Lessons from editing a nanobody against a PSMD12/CSN4-like domain

A tyrosine sat amid the charged side chains of a mostly helical site on the target, a PSMD12/CSN4-like N-terminal domain-containing protein from Rotaria magnacalcarata. The binder was a nanobody, numbered here sequentially rather than by an antibody scheme. Nothing was measured: every structure was modelled, and every effect on binding was a computed judgement of the modelled interface.

Target sequence: MENNCSILIDQTLKECDELLRDGKIHEILHRLYTIEDETRIVRDVIANGKIILSIVQYCYKAQQWNLLAKHVIRYSQMSNQSQQIEMKIVQYLKSCIEEINDVKIKIKLIEILQKTSSPSNLKVESTNICFKKK

Starting nanobody: QVQLQESGGGLVQAGGSLRLSCAASGTISSNYDDGWYRQAPGKQREWVAGIDDDDPPYYADFVKGRFTISRDNAKNTVFLQMNSLKPEDTAVYYCNRHDLDPEGKGVPWGKGTQVTVSS

A model of the two together, with the target as the first chain:
Amino acid sequence: MENNCSILIDQTLKECDELLRDGKIHEILHRLYTIEDETRIVRDVIANGKIILSIVQYCYKAQQWNLLAKHVIRYSQMSNQSQQIEMKIVQYLKSCIEEINDVKIKIKLIEILQKTSSPSNLKVESTNICFKKK
Amino acid sequence: QVQLQESGGGLVQAGGSLRLSCAASGTISSNYDDGWYRQAPGKQREWVAGIDDDDPPYYADFVKGRFTISRDNAKNTVFLQMNSLKPEDTAVYYCNRHDLDPEGKGVPWGKGTQVTVSS
């Protein structure tokens, strides 16, 4: 089962590389969605993390900044997300920021990165502390 | 848990039409992407069409112009209108929903609905 899943993932990613050259980011996402869901359901953390990182990478490579933000926020703020995968997403975003010359895009990536670092109730509690003073 | 139930398949002659339905039940987030997939015997499941919140629908090249995906959010139902059917469209058709909320759960595959196109 896990060997069969790994073969399917590798084949799918090769096909997605071709789809990227054809500008078909939405087909890429829909193909990867089913694998992301299935690997998460069976708790294959390694395969699931690989797919999550691939989704993020394809969104960046396709220059689809809103899609990139949407998926980074989702996968970094999942309550059951692996810390290793979250760190790989952060590391990837930092490398993207170093590559981007467009200041508006760079700022958008930095804002996305900041959201990955603070999804917790602690920010809400800090805000509530300020309100309590009133 | 969201559950999906496909219906509307059947036997149709080449050139004919079918409308597939996918009823989603259970607790529903407001942030999800929906897709139709198909699997012919001995082949891998392949993506057919997708519909996301803010974008026009998307289609695989092989169904371009013949199929239309739509959804009725009030009835929590996704549709696939299939026109000009060809024998190579014969497959079991599945819908799937990808929940984009951080707290979203995986959505299991349904049993699918058989579409058979005779020449």

At the start, the binder's CDR1 met target Y33 and K70, its CDR2 met H26 and H30, and its CDR3 reached Y33, D37, R74 and their neighbours. Each design was built on the best design so far and compared with it, and only improvements were carried forward.

1. D to S at position 52 (CDR2) with P to S at position 102 (CDR3) gave a poorer predicted binder. D52 had hydrogen bonded to target H30, and P102 had rested against target Q77. S52 only grazed target K70, while S102 found no lasting partner. Either loss could have been responsible.

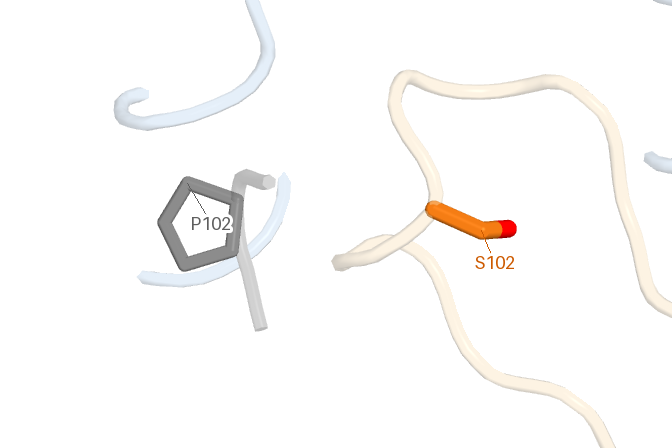
P to S at position 102, with the old binder overlaid on the new pose, in the scheme of gray for old side chains, orange for new and blue for target residues, none of which is near enough to appear here. Throughout, dashed lines are the polar contacts of just the one model drawn; the text counts only contacts that most of the models share.

2. With H to Y at position 98 (CDR3), predicted affinity increased. The histidine had leaned on target Y33 and hydrogen bonded to D37 and Y75. Tyrosine lay against target Y33, E36, D37 and R74 and hydrogen bonded to E36, R74 and Y75. Its larger ring and hydroxyl probably suited this mixed aromatic and charged patch. Binder D54 also gained a salt bridge to target K70. This became the best design so far.

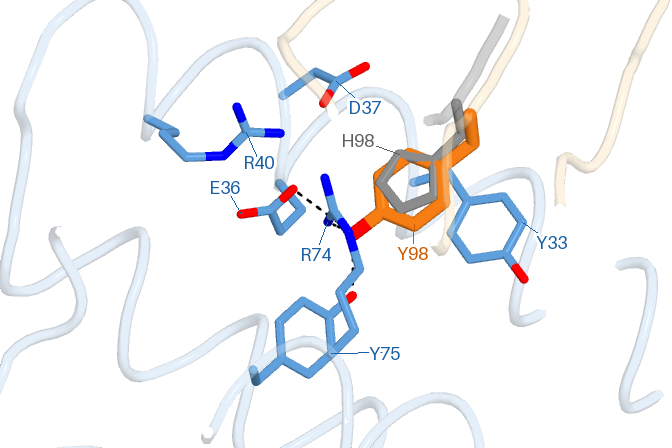
H to Y at position 98, among target Y33, E36, D37, R74 and Y75.

3. M in place of Y at position 98 made a far poorer predicted binder. Methionine kept only the contact with target Y33, and binder W109 lost its hydrogen bond to target E38. A flexible, nonpolar chain apparently could not replace a ring with a polar tip.

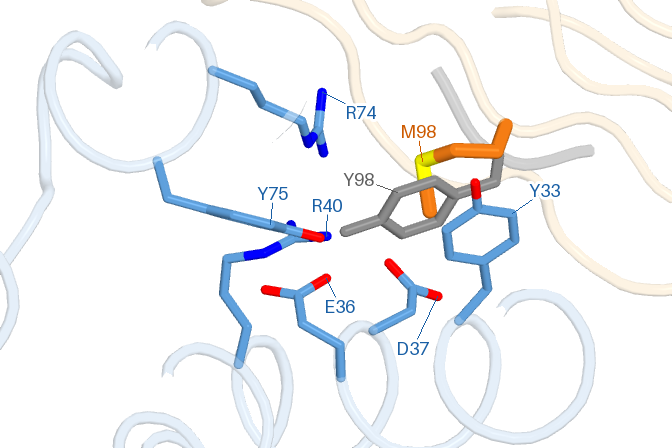
Y to M at position 98, with target Y33, E36, D37, R74 and Y75.

4. Three CDR3 edits, Y to H at position 98, D to V at position 99 and G to F at position 104, left predicted affinity about the same. H98 touched less of the target than tyrosine had. V99 kept the bond to target R74, which came from the backbone, and the backbone of F104 gained one to target R40. The companion edits may have offset the weaker histidine.

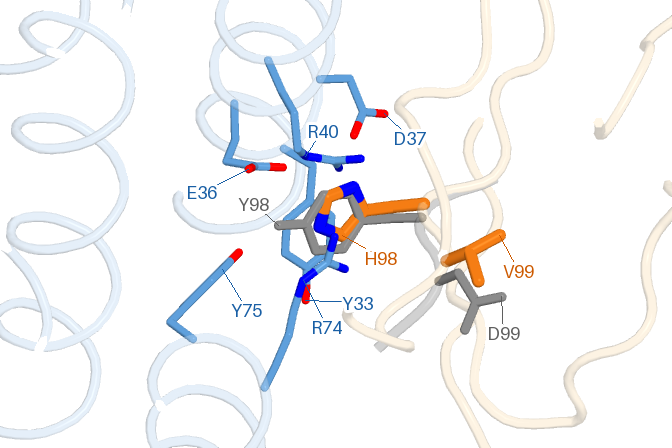
Y to H at position 98 and D to V at position 99, near target Y33, D37 and R74.

5. After D to T at position 55 (CDR2) and D to L at position 101 (CDR3), predicted affinity decreased. T55 still touched target H26 but lacked the aspartate's hydrogen bond. Position 101 merely brushed target R74 either way, though leucine removed a negative charge near that arginine. The effects could not be separated.

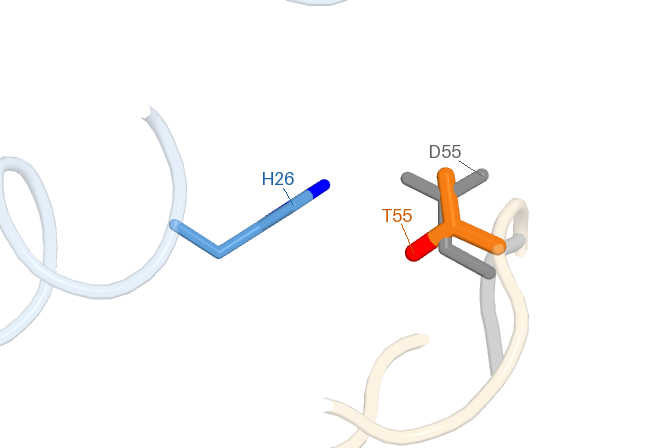
D to T at position 55, beside target H26.

6. R to S at position 97 with V to P at position 107, both in CDR3, sharply decreased predicted affinity. Both lost faint contacts with target D37. Elsewhere, binder Y98 lost its hydrogen bond to target R74, and binder Y37 left target T34. The original residues may have supported the loop's shape.

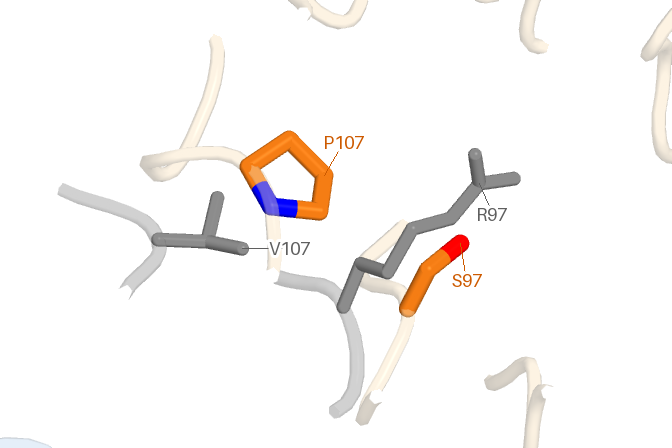
R to S at position 97 and V to P at position 107, with no target residue near enough to draw.

7. G to S at position 50 and Y to L at position 58 (CDR2), with L to Y at position 100 (CDR3), produced a much poorer predicted binder. The original residues had met target H30, H26 and H71, respectively. The new design could not be placed reliably on the target, so its contacts offered no explanation.

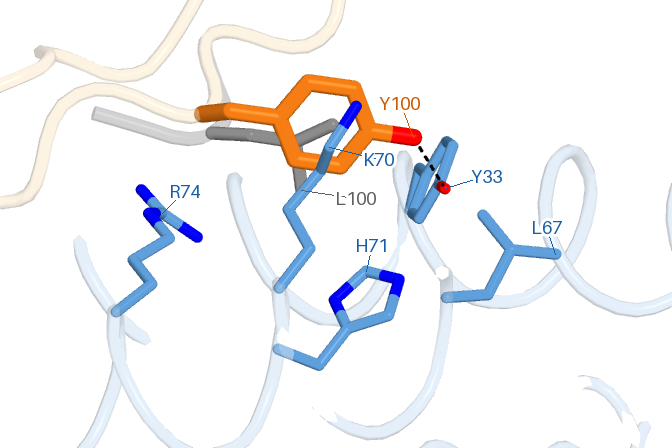
L to Y at position 100, with target Y33, K70, H71 and R74.

8. For K to E at position 105 (CDR3), predicted affinity held steady. Both residues only skimmed target R40. Glutamate might have attracted that arginine, but the position was probably too peripheral for charge to matter.

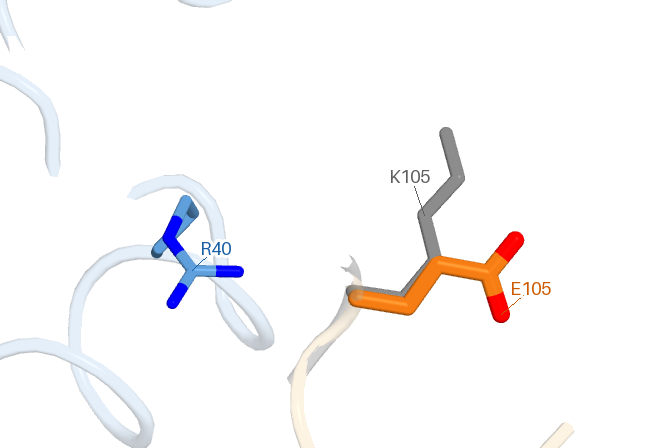
K to E at position 105, near target R40.

9. N to L at position 31 (CDR1), Y to N at position 58 and G to W at position 104 yielded a comparable predicted binder. L31 lost a faint contact with target K70, and N58 touched target H26 without tyrosine's hydrogen bond. W104 settled against target R74, and binder P102 reached target M78. Gains in CDR3 may have balanced the losses.

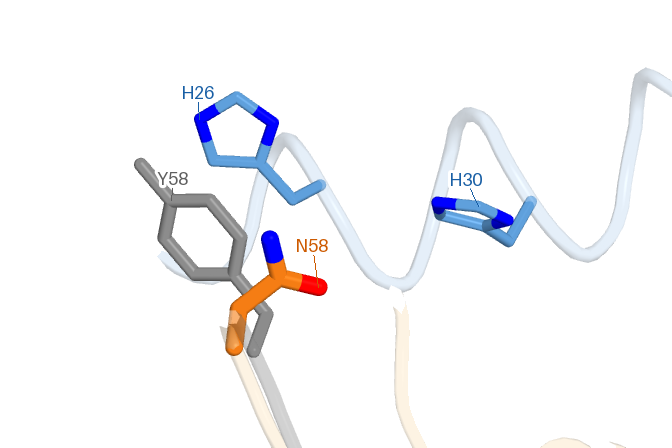
Y to N at position 58, with target H26 and H30.

10. Predicted affinity decreased steeply with D to L at position 52 and D to Q at position 101. D52 had been hydrogen bonding to target H26 and H30, whereas leucine only grazed L67 and K70. Binder D55 also lost hold of target H26, while position 101 stayed marginal. Disruption around the histidines was a plausible cause, but neither edit was tested alone.

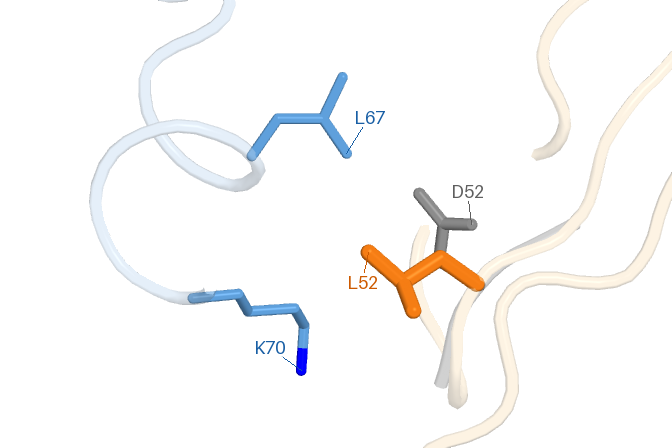
D to L at position 52, with the old binder overlaid on the new pose, near target L67 and K70.

11. D to Y at position 33 (CDR1) resulted in a poorer predicted binder. The aspartate had touched and hydrogen bonded to target Y33. The new tyrosine still touched that ring but bonded to target H26 instead. The binder shifted, and its Y37 lost contact with target T34 and the H30 backbone, suggesting that the bulkier side chain fitted badly.

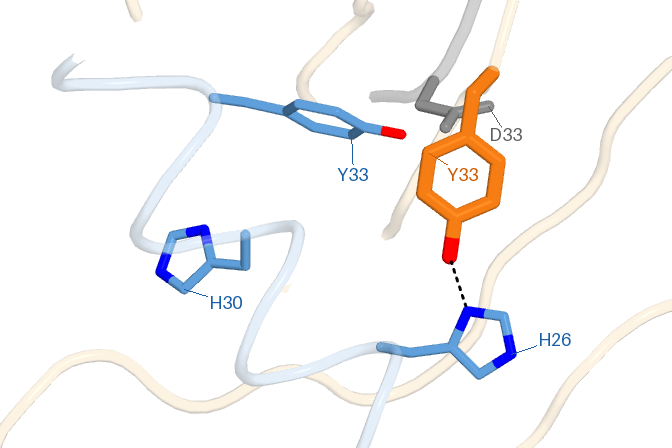
D to Y at binder position 33, with target H26, H30 and Y33.

12. D to T at position 52 plus D to Q at position 99 made little difference to predicted affinity. T52 gave up the bonds to target H26 and H30, and Q99 lost the backbone bond to target R74. However, the binder moved, and its D33 formed salt bridges with target K70 and R74, perhaps compensating. D52 was therefore not indispensable.

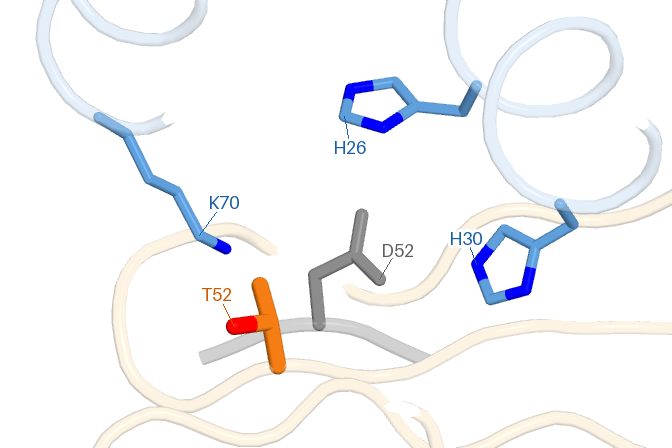
D to T at position 52, with target H26, H30 and K70.

13. Y to N at position 98 led to a far poorer predicted binder. No dependable placement emerged to compare with tyrosine's contacts from target Y33 to Y75. Taken with the methionine result, this suggested that neither polarity nor bulk alone was enough here.

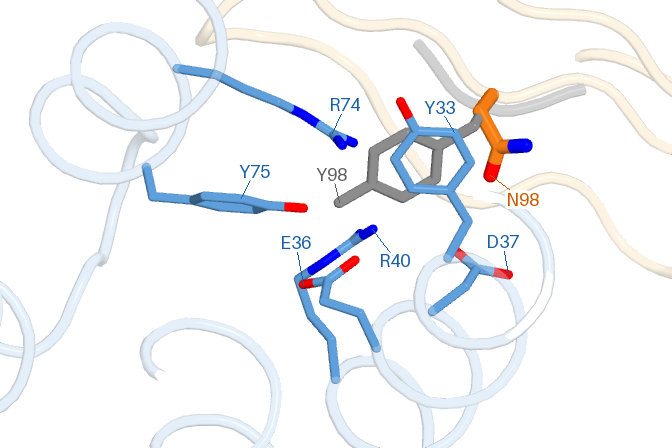
Y to N at position 98, with target Y33, E36, D37, R74 and Y75.

14. Y to M at position 58 greatly decreased predicted affinity. Methionine stayed against target H26 but lost the hydrogen bond. The contacts did not explain so large a drop, since asparagine had lost the same bond in design 9, albeit alongside other edits.

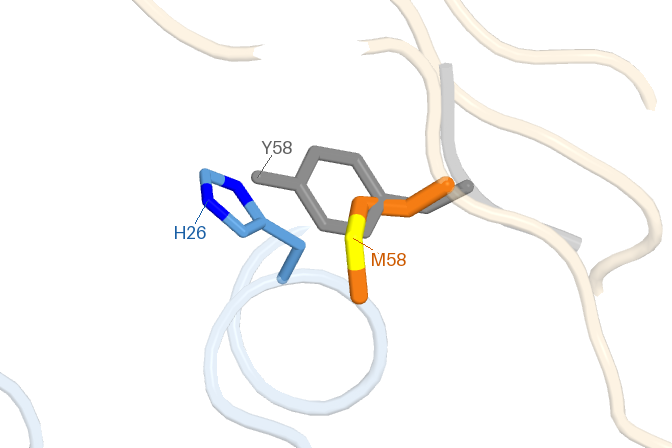
Y to M at position 58, beside target H26.

15. With D to Y at position 52 and D to T at position 55, predicted affinity was essentially unchanged. Both positions let go of the target's histidines, but Y52 lay against target K70 and hydrogen bonded to it. The backbone of binder G104 also bonded to target R74. The new contacts seemingly made up for the old.

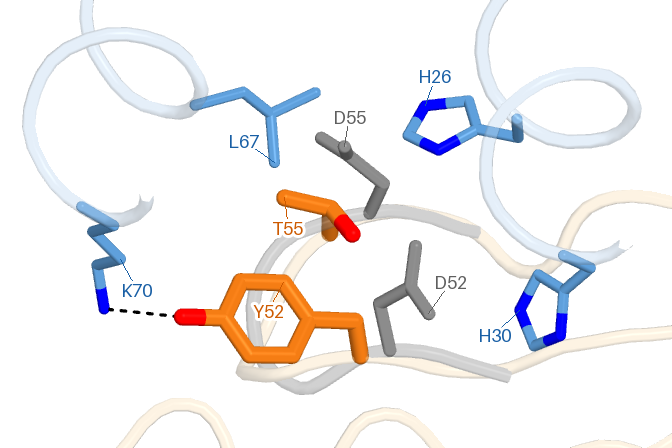
D to Y at position 52 and D to T at position 55, with target H26, H30 and K70.

16. Y to F at position 58 with G to P at position 106 (CDR3) gave a better predicted binder. F58 kept a ring against target H26 without the hydrogen bond. Glycine had scarcely reached target D37 and R40, whereas proline nestled against both and I41. Proline may have added surface and stiffened the loop, though neither edit was isolated. Both entered the best design so far.

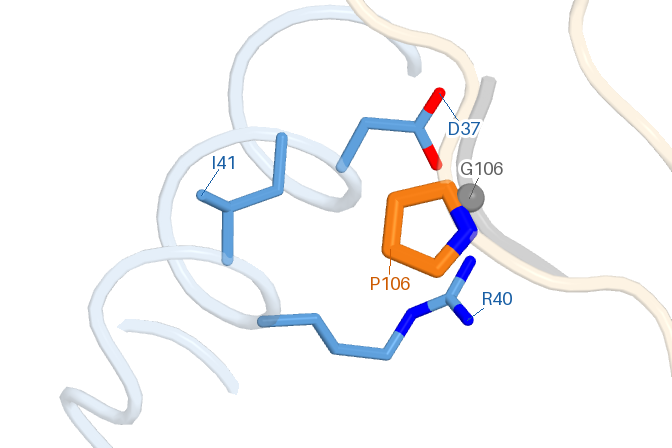
G to P at position 106, with target D37, R40 and I41.

17. Predicted affinity increased with P to E at position 56 and P to G at position 57 (CDR2), together with L to H at position 100. Positions 56 and 57 had no lasting target contact before or after. H100 kept leucine's contact with target K70 and its backbone bond to R74, and also reached Y33. Binder D33 moved its hydrogen bond from target Y33 to H30. Either the added ring or a more flexible CDR2 could have helped, and all three edits were kept.

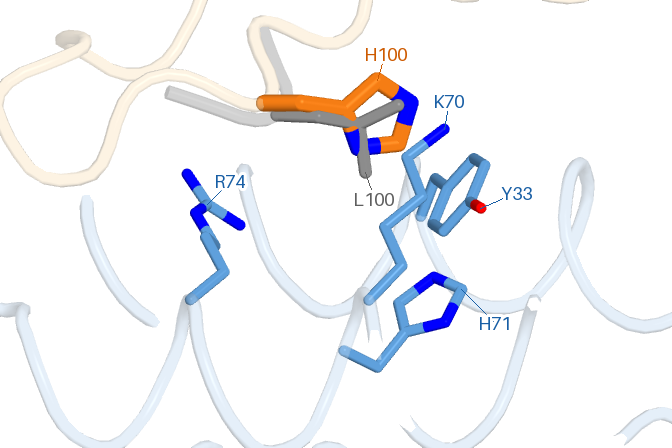
L to H at position 100, with target Y33, K70, H71 and R74.

Design 17 was the best overall and a far better predicted binder than the start. It carried E56, G57, F58, Y98, H100 and P106, and its interface was modelled with confidence.

Final nanobody: QVQLQESGGGLVQAGGSLRLSCAASGTISSNYDDGWYRQAPGKQREWVAGIDDDDEGFYADFVKGRFTISRDNAKNTVFLQMNSLKPEDTAVYYCNRYDHDPEGKPVPWGKGTQVTVSS

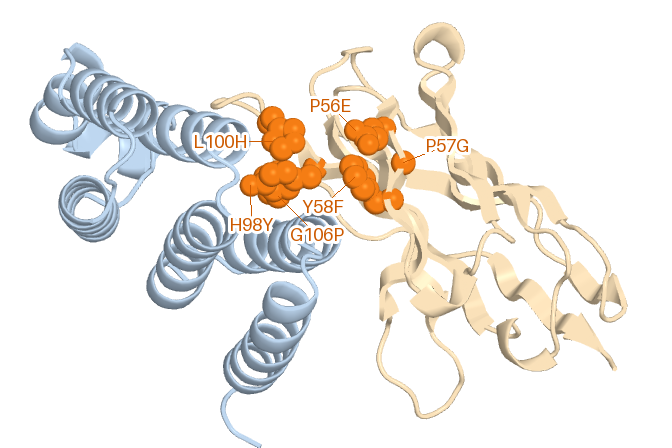
The final complex, with the target pale blue, the binder pale orange and side chains that differ from the start as orange spheres.

For this target, the predictions favored above all a large, hydrogen-bonding ring at binder position 98, with tyrosine spanning target Y33, E36, D37, R74 and Y75. They also favored aspartate at binder position 33 and, within combined edits, phenylalanine at 58 against target H26, histidine at 100 against Y33 and K70, and proline at 106 against D37, R40 and I41. CDR3 backbone bonds to target R74 completed the modelled interface, along with binder framework residues Y37, W47 and W109 on the helix from target E27 to E38, and binder D61 paired with target K24. The predictions disfavored methionine or asparagine at 98, methionine at 58, tyrosine at 33, and replacing R97 and V107 together with serine and proline.